# A minibinder against SsgD, substitution by substitution

Our starting design was an 87-residue minibinder that rested mainly its second and third helices against the target, the SsgD protein of Streptomyces.

Starting design: GDRAENAARLRRLVAEYSRDPIQFRFLVYALLRAAEEADPDDDEFVFDLRLVGVTPEGDEPPELPVSRRELRAVVRFYADWRRRRRR

Target: MLRTVEQSIPAHLVNGTPPIASMTVRLVYTADDPLAVRMTFPAAASLHGSSVTWVFARDLLDSGLRAPSGRGDVRIRPCGRTRTTVELRSPQGVALLRFATGRLRHFLLHSYTAVPADLESRALGIDAALAALLPGARDTQE

Predicted starting complex, target first:
Amino acid sequence: MLRTVEQSIPAHLVNGTPPIASMTVRLVYTADDPLAVRMTFPAAASLHGSSVTWVFARDLLDSGLRAPSGRGDVRIRPCGRTRTTVELRSPQGVALLRFATGRLRHFLLHSYTAVPADLESRALGIDAALAALLPGARDTQE
Amino acid sequence: GDRAENAARLRRLVAEYSRDPIQFRFLVYALLRAAEEADPDDDEFVFDLRLVGVTPEGDEPPELPVSRRELRAVVRFYADWRRRRRR
Repeated sequence: MLRTVEQSIPAHLVNGTPPIASMTVRLVYTADDPLAVRMTFPAAASLHGSSVTWVFARDLLDSGLRAPSGRGDVRIRPCGRTRTTVELRSPQGVALLRFATGRLRHFLLHSYTAVPADLESRALGIDAALAALLPGARDTQE
Repeated sequence: GDRAENAARLRRLVAEYSRDPIQFRFLVYALLRAAEEADPDDDEFVFDLRLVGVTPEGDEPPELPVSRRELRAVVRFYADWRRRRRR
């Protein structure tokens, strides 16, 4: 019934100091939250000794494998032909993580088997909800 | 009061996410989903910030009450923002 895709992917922290420069990151996608990807970092990479999860749009990851994407706290861009940089911004600082693009692409392909990209919004009914809230999108609707 | 504080939290969230078309769509869709799951007769619904990856500051709860009027304002802002980017 529910489809969950989980994949552990090696990452290199580009701006990290050895020995904390390599880690394994867990990516999770579930069909009951079809727009979101969850990226979980191990406790050893956290100042608080607990794992940290970042949540962002699946479409942001997919777009970032092809071209620089994102202008906020999560920014994703290709790094050559085989690597992808994920930039995570917080008040505590900026983490630059580098992944093998093929592993990220494999994760995305499995996630699209669970929920195809063209069915994300339809599964949630969001386009219809937008239309119902903003028919015509002008002052007469205010 | 708490209403003013909650409204400021929502404005900050929208301001942060409106910097990026993919993430803004993601936020708006998460808000609409939360509103659809709540009782339609209630003037407010509760939005869990963790659904979009926001960690609350200090002692702030992860739950953010949002009025349906505020939701309509965010959706209108998103629609206008999206239209301007098409041109």

Every structure and outcome here was computed, and none was tested at the bench.

Let's walk along the binder. Just before helix 2, D20 lay against the target loop at G70 and R71. Within helix 2, I22, Q23 and F26 covered a patch around target F56, A57 and L60, while Y29 reached target L35 and I126, and R33 formed a salt bridge with target D33. Helix 3 leaned on the target's L130, L133 and L134.

Each candidate was built on, and compared with, the current lead, meaning the best design up to that point.

## 1. R50A/V52Y

There was reason to expect that R50A/V52Y made binding weaker, and it was set aside. Both binder loop residues had only grazed target V55. The alanine lost that touch, and the much larger tyrosine added nothing to it. The binder also shifted, gaining some helix 2 contacts while its D20 came off target G70. That rearrangement may have mattered more than either side chain's own contacts.

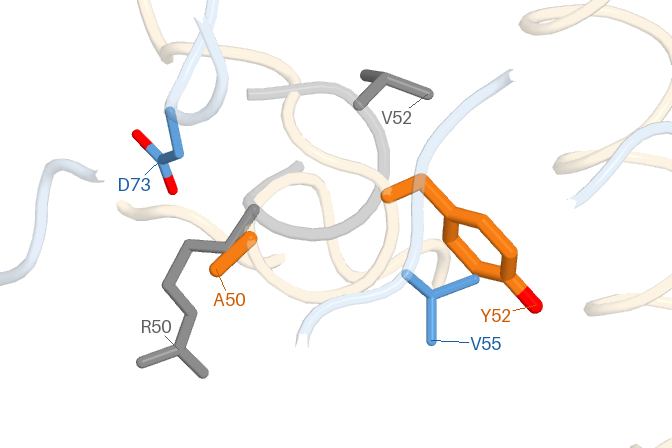
V52Y and R50A near target V55 and D73, with the old binder laid onto the new pose, old side chains in gray, new ones in orange and target residues in blue. Throughout, dashed lines are the polar contacts of just the one model drawn; the text goes by what most predictions agree on, which may be fewer bonds.

## 2. Y29M/L51R

Y29M/L51R left the binder's predicted hold about as it was, so the current lead stayed. In helix 2, methionine kept the tyrosine's packing against target L35 and I126 but gave up its hydrogen bond to target D127. Loop position 51 brushed target V55 either way. Binder R33 also lost its salt bridge, which hints that nonpolar packing could sustain this region without every polar link.

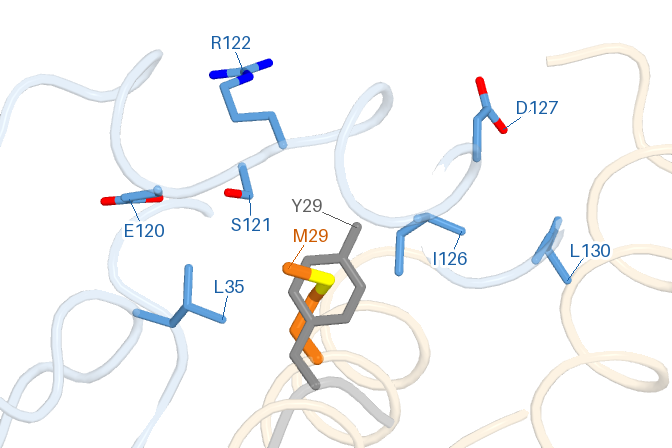
Y29M among target residues including L35, I126 and D127.

## 3. L51K/R83N/R85K

With L51K/R83N/R85K in place, the binder was predicted to bind about equally well, and the substitutions were not kept. Loop residue 51 stayed at the fringe, now skimming target D33 as well as V55. Position 83 in helix 3 had no lasting contact in either form. In the binder's tail, lysine 85 preserved a positive charge near target R71, so little had changed chemically.

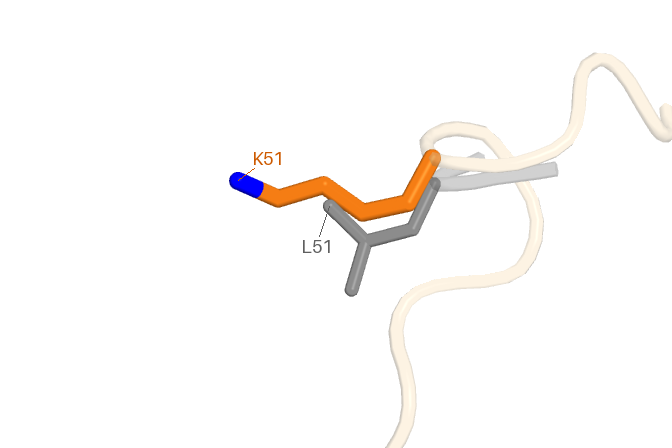
L51K, with no target residue near enough to be drawn.

## 4. I22Q/R76Y

I22Q/R76Y underperformed the current lead by a wide margin in the prediction. I22 in helix 2 had rested against target D59 and L60, and R76 in helix 3 against target L134. Afterwards the binder could not be placed reliably, so there were no new contacts to interpret. A polar amide may suit the surface of target L60 poorly, but the pair of substitutions did not isolate that effect.

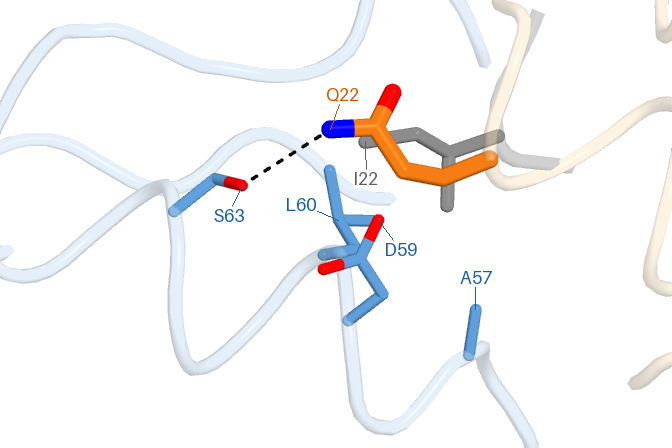
I22Q beside target A57, D59, L60 and S63.

## 5. R19Y/V75F/R76E

R19Y/V75F/R76E was expected to make binding far weaker. Binder R19, in helix 1, had hydrogen-bonded to the backbone of target R71. In helix 3, V75 had nestled among target L130, L133 and L134, with R76 also against that last leucine. No dependable arrangement emerged for this candidate. Perhaps phenylalanine was too bulky for the valine's space, though removing two arginines beside an acidic target could also have contributed.

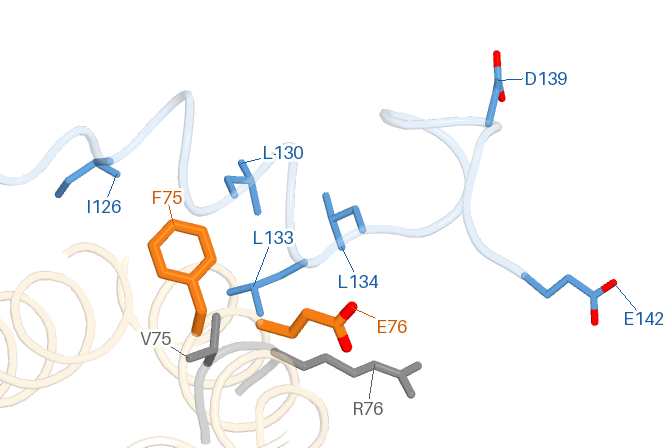
V75F and R76E with target residues including L130, L133, L134 and D139.

## 6. I22V/R33K

I22V/R33K left the modelled hold far looser than the current lead's. Both helix 2 substitutions look conservative, yet the binder's position became uncertain. Valine offers less surface than isoleucine to target D59 and L60. Lysine keeps the charge but lacks the broad guanidinium group of R33, which had engaged both target D33 and the backbone of target D32. Side-chain reach and shape probably mattered at one or both sites.

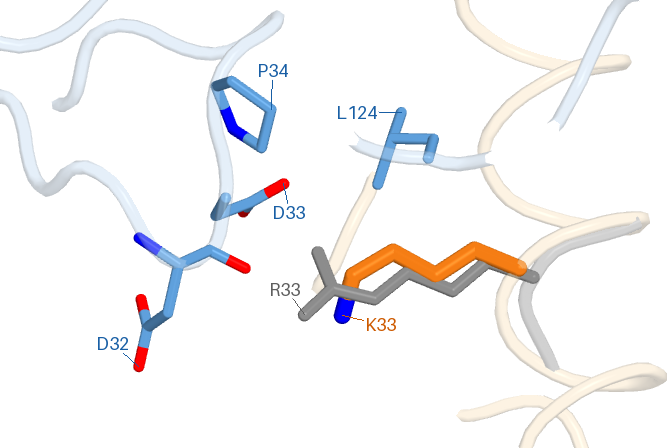
R33K near target D32, D33, P34 and L124.

## 7. Y29W/R76Y/R82H

With Y29W/R76Y/R82H, the binder was predicted to bind less well. In helix 2, tryptophan retained the packing on target L35 and I126 and added A123, but lost the hydrogen bond to target D127. In helix 3, tyrosine 76 still met target L134, while histidine 82 lost a faint touch on target L130. Candidate 2 had shed the same hydrogen bond without evident cost, so the indole's bulk or the helix 3 substitutions seem likelier causes.

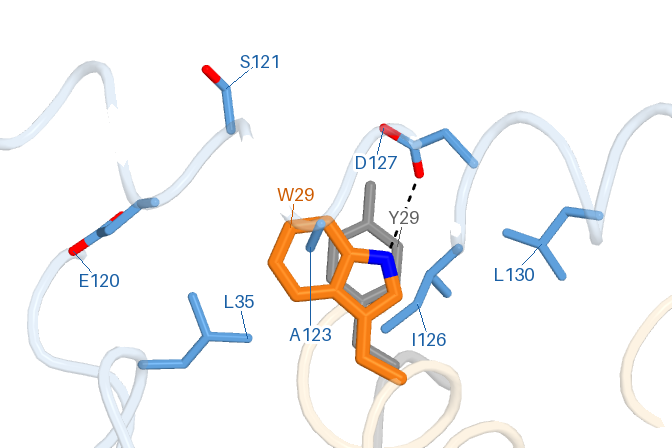
Y29W with target residues including L35, A123, I126 and D127.

## 8. F26M/V75I/R85K

F26M/V75I/R85K fell short of the current lead in computed binding. F26, in helix 2, had covered target L35, A36, F56 and A57, and methionine traded target L35 for V55. Isoleucine 75 in helix 3 met the same leucines as valine, and lysine 85 in the tail no longer stayed near target R71. A flexible chain may fill the phenylalanine's site less well than a flat ring, although the substitution at 75 could share the blame.

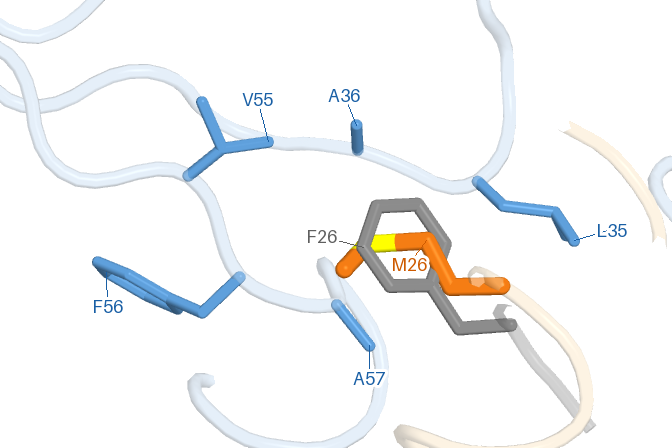
F26M against target L35, A36, V55, F56 and A57.

## 9. R25K/F26V/G53Y

There was reason to expect much weaker binding from R25K/F26V/G53Y. R25 in helix 2 and the loop residue G53 had made only glancing contacts, the latter with target V55, whereas F26 had been central. The candidate had no well-defined placement. Valine was probably too short to span the ring's patch, and replacing glycine may also have restricted the loop's backbone.

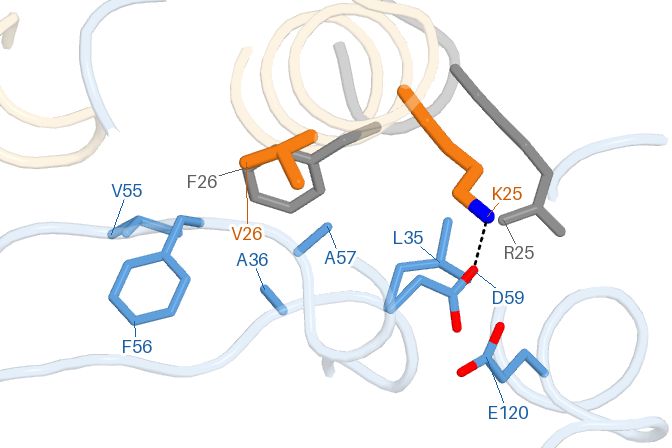
F26V and R25K with target residues including L35, F56, A57 and E120.

## 10. I22K/F26Y

I22K/F26Y greatly loosened the predicted hold. Both substitutions brought polar groups onto the nonpolar face of helix 2, and no trustworthy complex resulted. You might imagine lysine pairing with target D59, but the isoleucine had also covered target L60. Tyrosine, meanwhile, added a hydroxyl that may have found neither room nor a partner near target A36 and F56. Either could have been responsible.

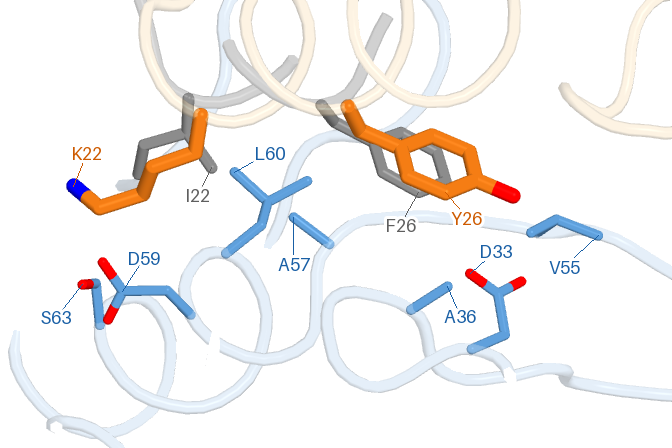
F26Y and I22K near target residues including A36, A57, D59 and L60.

## 11. Y29W/A79P

Carrying Y29W/A79P, the binder was expected to bind worse. Tryptophan in helix 2 again kept target L35 and I126 and lost the hydrogen bond to target D127. Proline removed a light touch on target L134 and, lacking a backbone NH, may have strained helix 3. Both tryptophan candidates had now fared worse, though neither tested it alone.

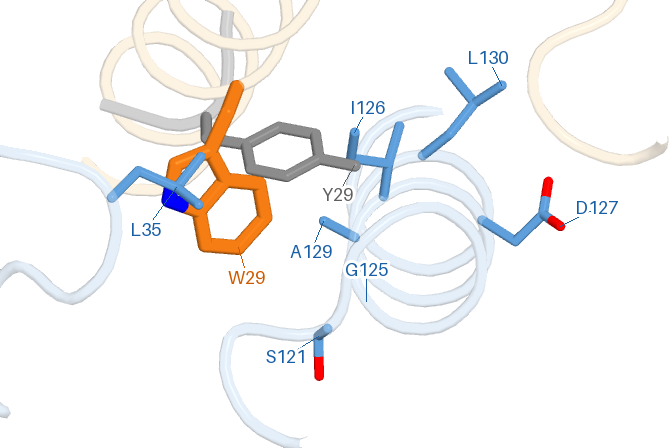
Y29W beside target residues including L35, I126, D127 and L130.

## 12. R33I/R50N

R33I/R50N trailed far behind the current lead in the prediction. Loop residue R50 had merely skimmed target V55, but R33 in helix 2 had bonded with target D32 and D33 and leaned on target L124. Isoleucine can supply neither a charge nor a side-chain hydrogen bond. That is a plausible explanation, consistent with candidate 6, although the new complex was too uncertain to confirm it.

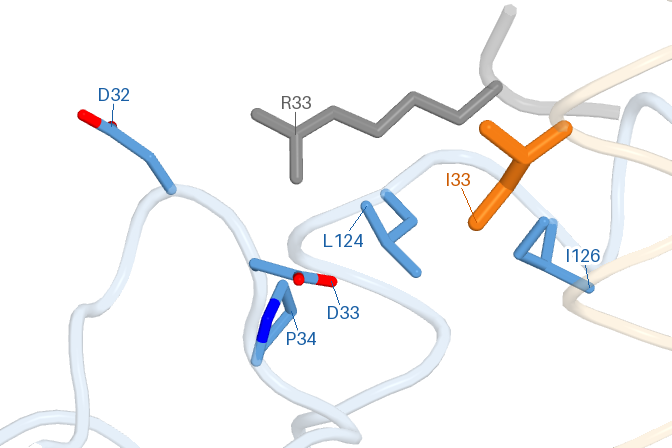
R33I near target D32, D33, P34, L124 and I126.

## 13. D20T/R25L/L32Y

D20T/R25L/L32Y was expected to weaken binding greatly. Loop residue D20 had hydrogen-bonded to the backbone of target R71. In helix 2, R25 had hovered near target E120, and L32 had lain against target L130. The candidate removed two charges and enlarged a nonpolar contact residue all at once. With no credible placement to inspect, the cause remained open.

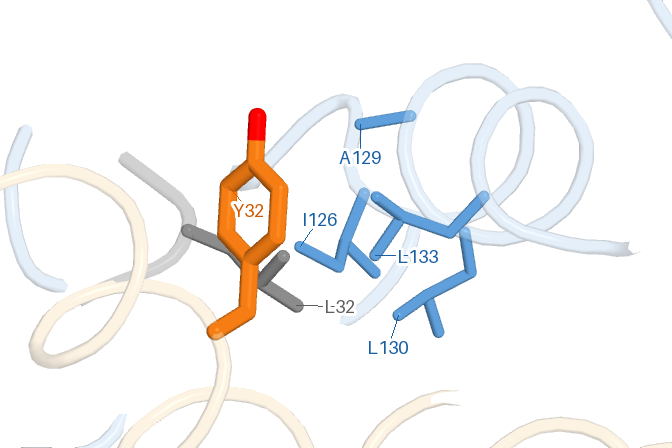
L32Y facing target I126, A129, L130 and L133.

## 14. T55Q/E57R/V75L

T55Q/E57R/V75L left the predicted hold tighter, and this candidate became the current lead. Binder loop positions 55 and 57 had made no lasting contact. Now Q55 lay against target W54 and S90, its backbone hydrogen-bonded to target D73, and R57 grazed target P91. In helix 3, leucine 75 kept only target L133 of the valine's partners.

The whole binder shifted too, bringing its V28 onto target I126 and moving its Q23 hydrogen bond from the backbone of target A57 to that of R71. Recruiting the loop plausibly broadened the interface, but no single substitution can take the credit.

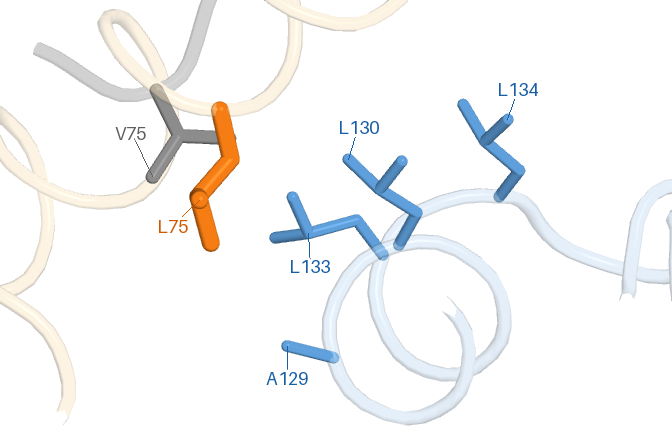
V75L beside target A129, L130, L133 and L134.

## 15. E16R/R50K/Q55N

With E16R/R50K/Q55N in place, the binder was predicted to bind far worse than the new lead. Position 16 in helix 1 still brushed target R71, and loop position 50 still brushed target V55. Asparagine 55 kept the glutamine's contacts and even added a hydrogen bond to the backbone of target R89. The contacts did not explain so large a drop, though a new positive charge near target R71 is one suspect.

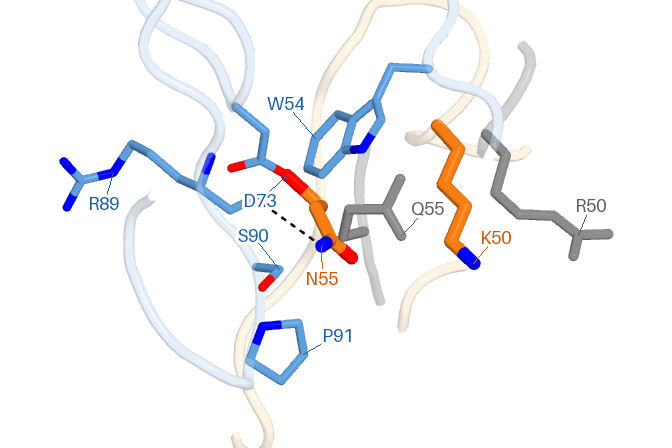
Q55N and R50K with target W54, D73, R89, S90 and P91.

## 16. Y17F/R19D

Y17F/R19D outperformed the current lead in the prediction, and both helix 1 substitutions were carried forward. Position 17 stayed off the interface. Binder R19 had pressed against target R71, positive charge beside positive charge, whereas aspartate touched it only lightly. Relief of that repulsion is a reasonable inference, although Y17F may have helped indirectly. The gain came despite binder Q23 losing its hydrogen bond to the backbone of target R71.

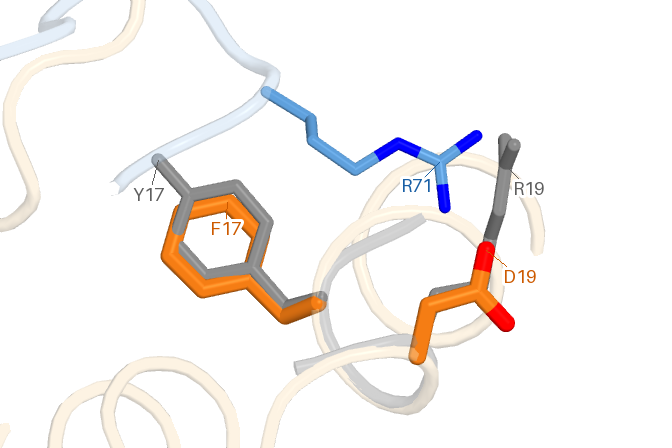
R19D and Y17F shown with target R71.

## 17. R33Q/L75M/A79S

There was reason to expect that R33Q/L75M/A79S weakened binding. In helix 2, neutral glutamine only skimmed target D32 and D33, giving up the arginine's hydrogen bond and salt bridge. Binder Y29 also lost the hydrogen bond it had by then formed with target D33. In helix 3, L75 had reached target L130 and L133 in the current lead, but methionine kept only the former, and serine 79 lost a faint contact. Losses in either region could account for the result.

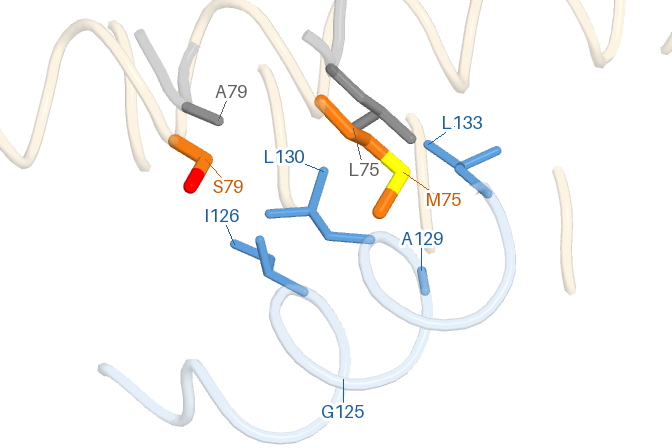
L75M and A79S near target residues including I126, L130 and L133.

## 18. F26M/L75I

F26M/L75I left the computed hold far looser. As in candidate 8, methionine in helix 2 let go of target L35, while isoleucine in helix 3 kept its predecessor's partners. Some contacts appeared elsewhere, but the binder's loop suffered: G53 lost a backbone hydrogen bond with target V55, and Q55 came off target W54. The phenylalanine may help seat the binder so that this loop can engage, although methionine 26 was never tried without isoleucine 75.

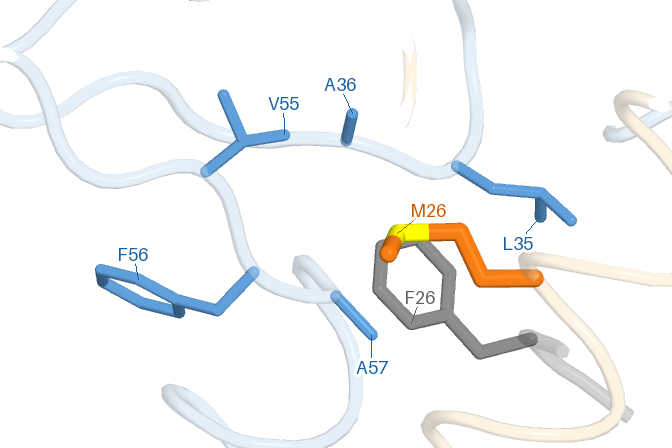
F26M among target L35, A36, V55, F56 and A57.

## 19. G58P/D80A

With G58P/D80A, the binder was predicted to bind better, and it became the current lead. Glycine 58 in the loop had made no stable contact, whereas proline settled against target P91. Position 80 in helix 3 remained off the interface. Proline could have helped both by adding nonpolar contact and by stiffening the loop, while alanine may have steadied its helix.

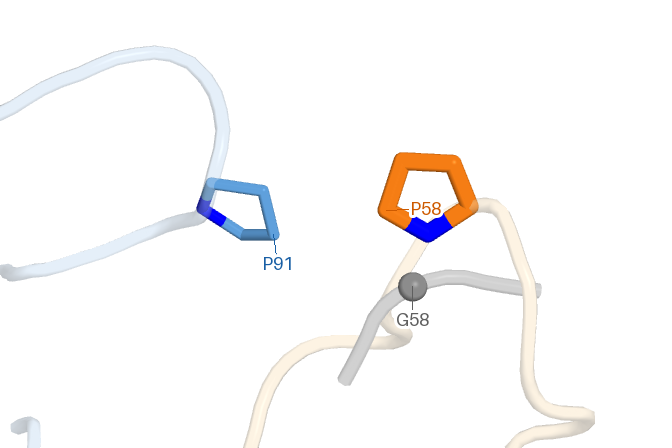
G58P next to target P91, with the old binder laid onto the new pose.

## What SsgD asked of a binder

Candidate 19 was the best design overall, with predicted binding far better than at the start. It carried Y17F/R19D/T55Q/E57R/G58P/V75L/D80A, and its interface was modelled with confidence.

Final design: GDRAENAARLRRLVAEFSDDPIQFRFLVYALLRAAEEADPDDDEFVFDLRLVGVQPRPDEPPELPVSRRELRAVLRFYAAWRRRRRR

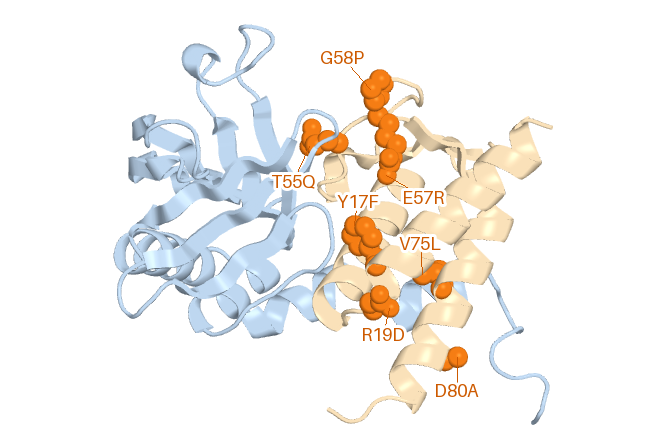
The final complex, with the target in pale blue, the binder in pale orange and side chains that differ from the start as orange spheres.

So what should you take away? Substitutions always came in groups, so each preference is an inference. In helix 2, the predictions favored keeping isoleucine 22 against target D59 and L60, phenylalanine 26 across target L35, A36, F56 and A57, and arginine 33 at the target's acidic D32 and D33. Around them in the final design, binder Y29 met target D33, P34 and L35, binder L32 met target A129, and binder R25 paired with target E120.

In helix 3, they favored a moderately sized aliphatic residue at 75, finally leucine against target L130 and L133, flanked by binder R72, R76 and Y78. In the loop, they favored glycine 53 pairing with the backbone of target V55, glutamine 55 on target W54 and S90, and proline 58 on target P91.

The predictions argued against shorter or more polar residues at binder positions 22 and 26, losing the ring at 26 or the arginine at 33, tryptophan at 29, aromatic bulk at 32 or 75, proline within helix 3, and positive charge on helix 1 near target R71. Overall, they favored preserving the helix 2 core while adjusting charge and extending contact around its edges.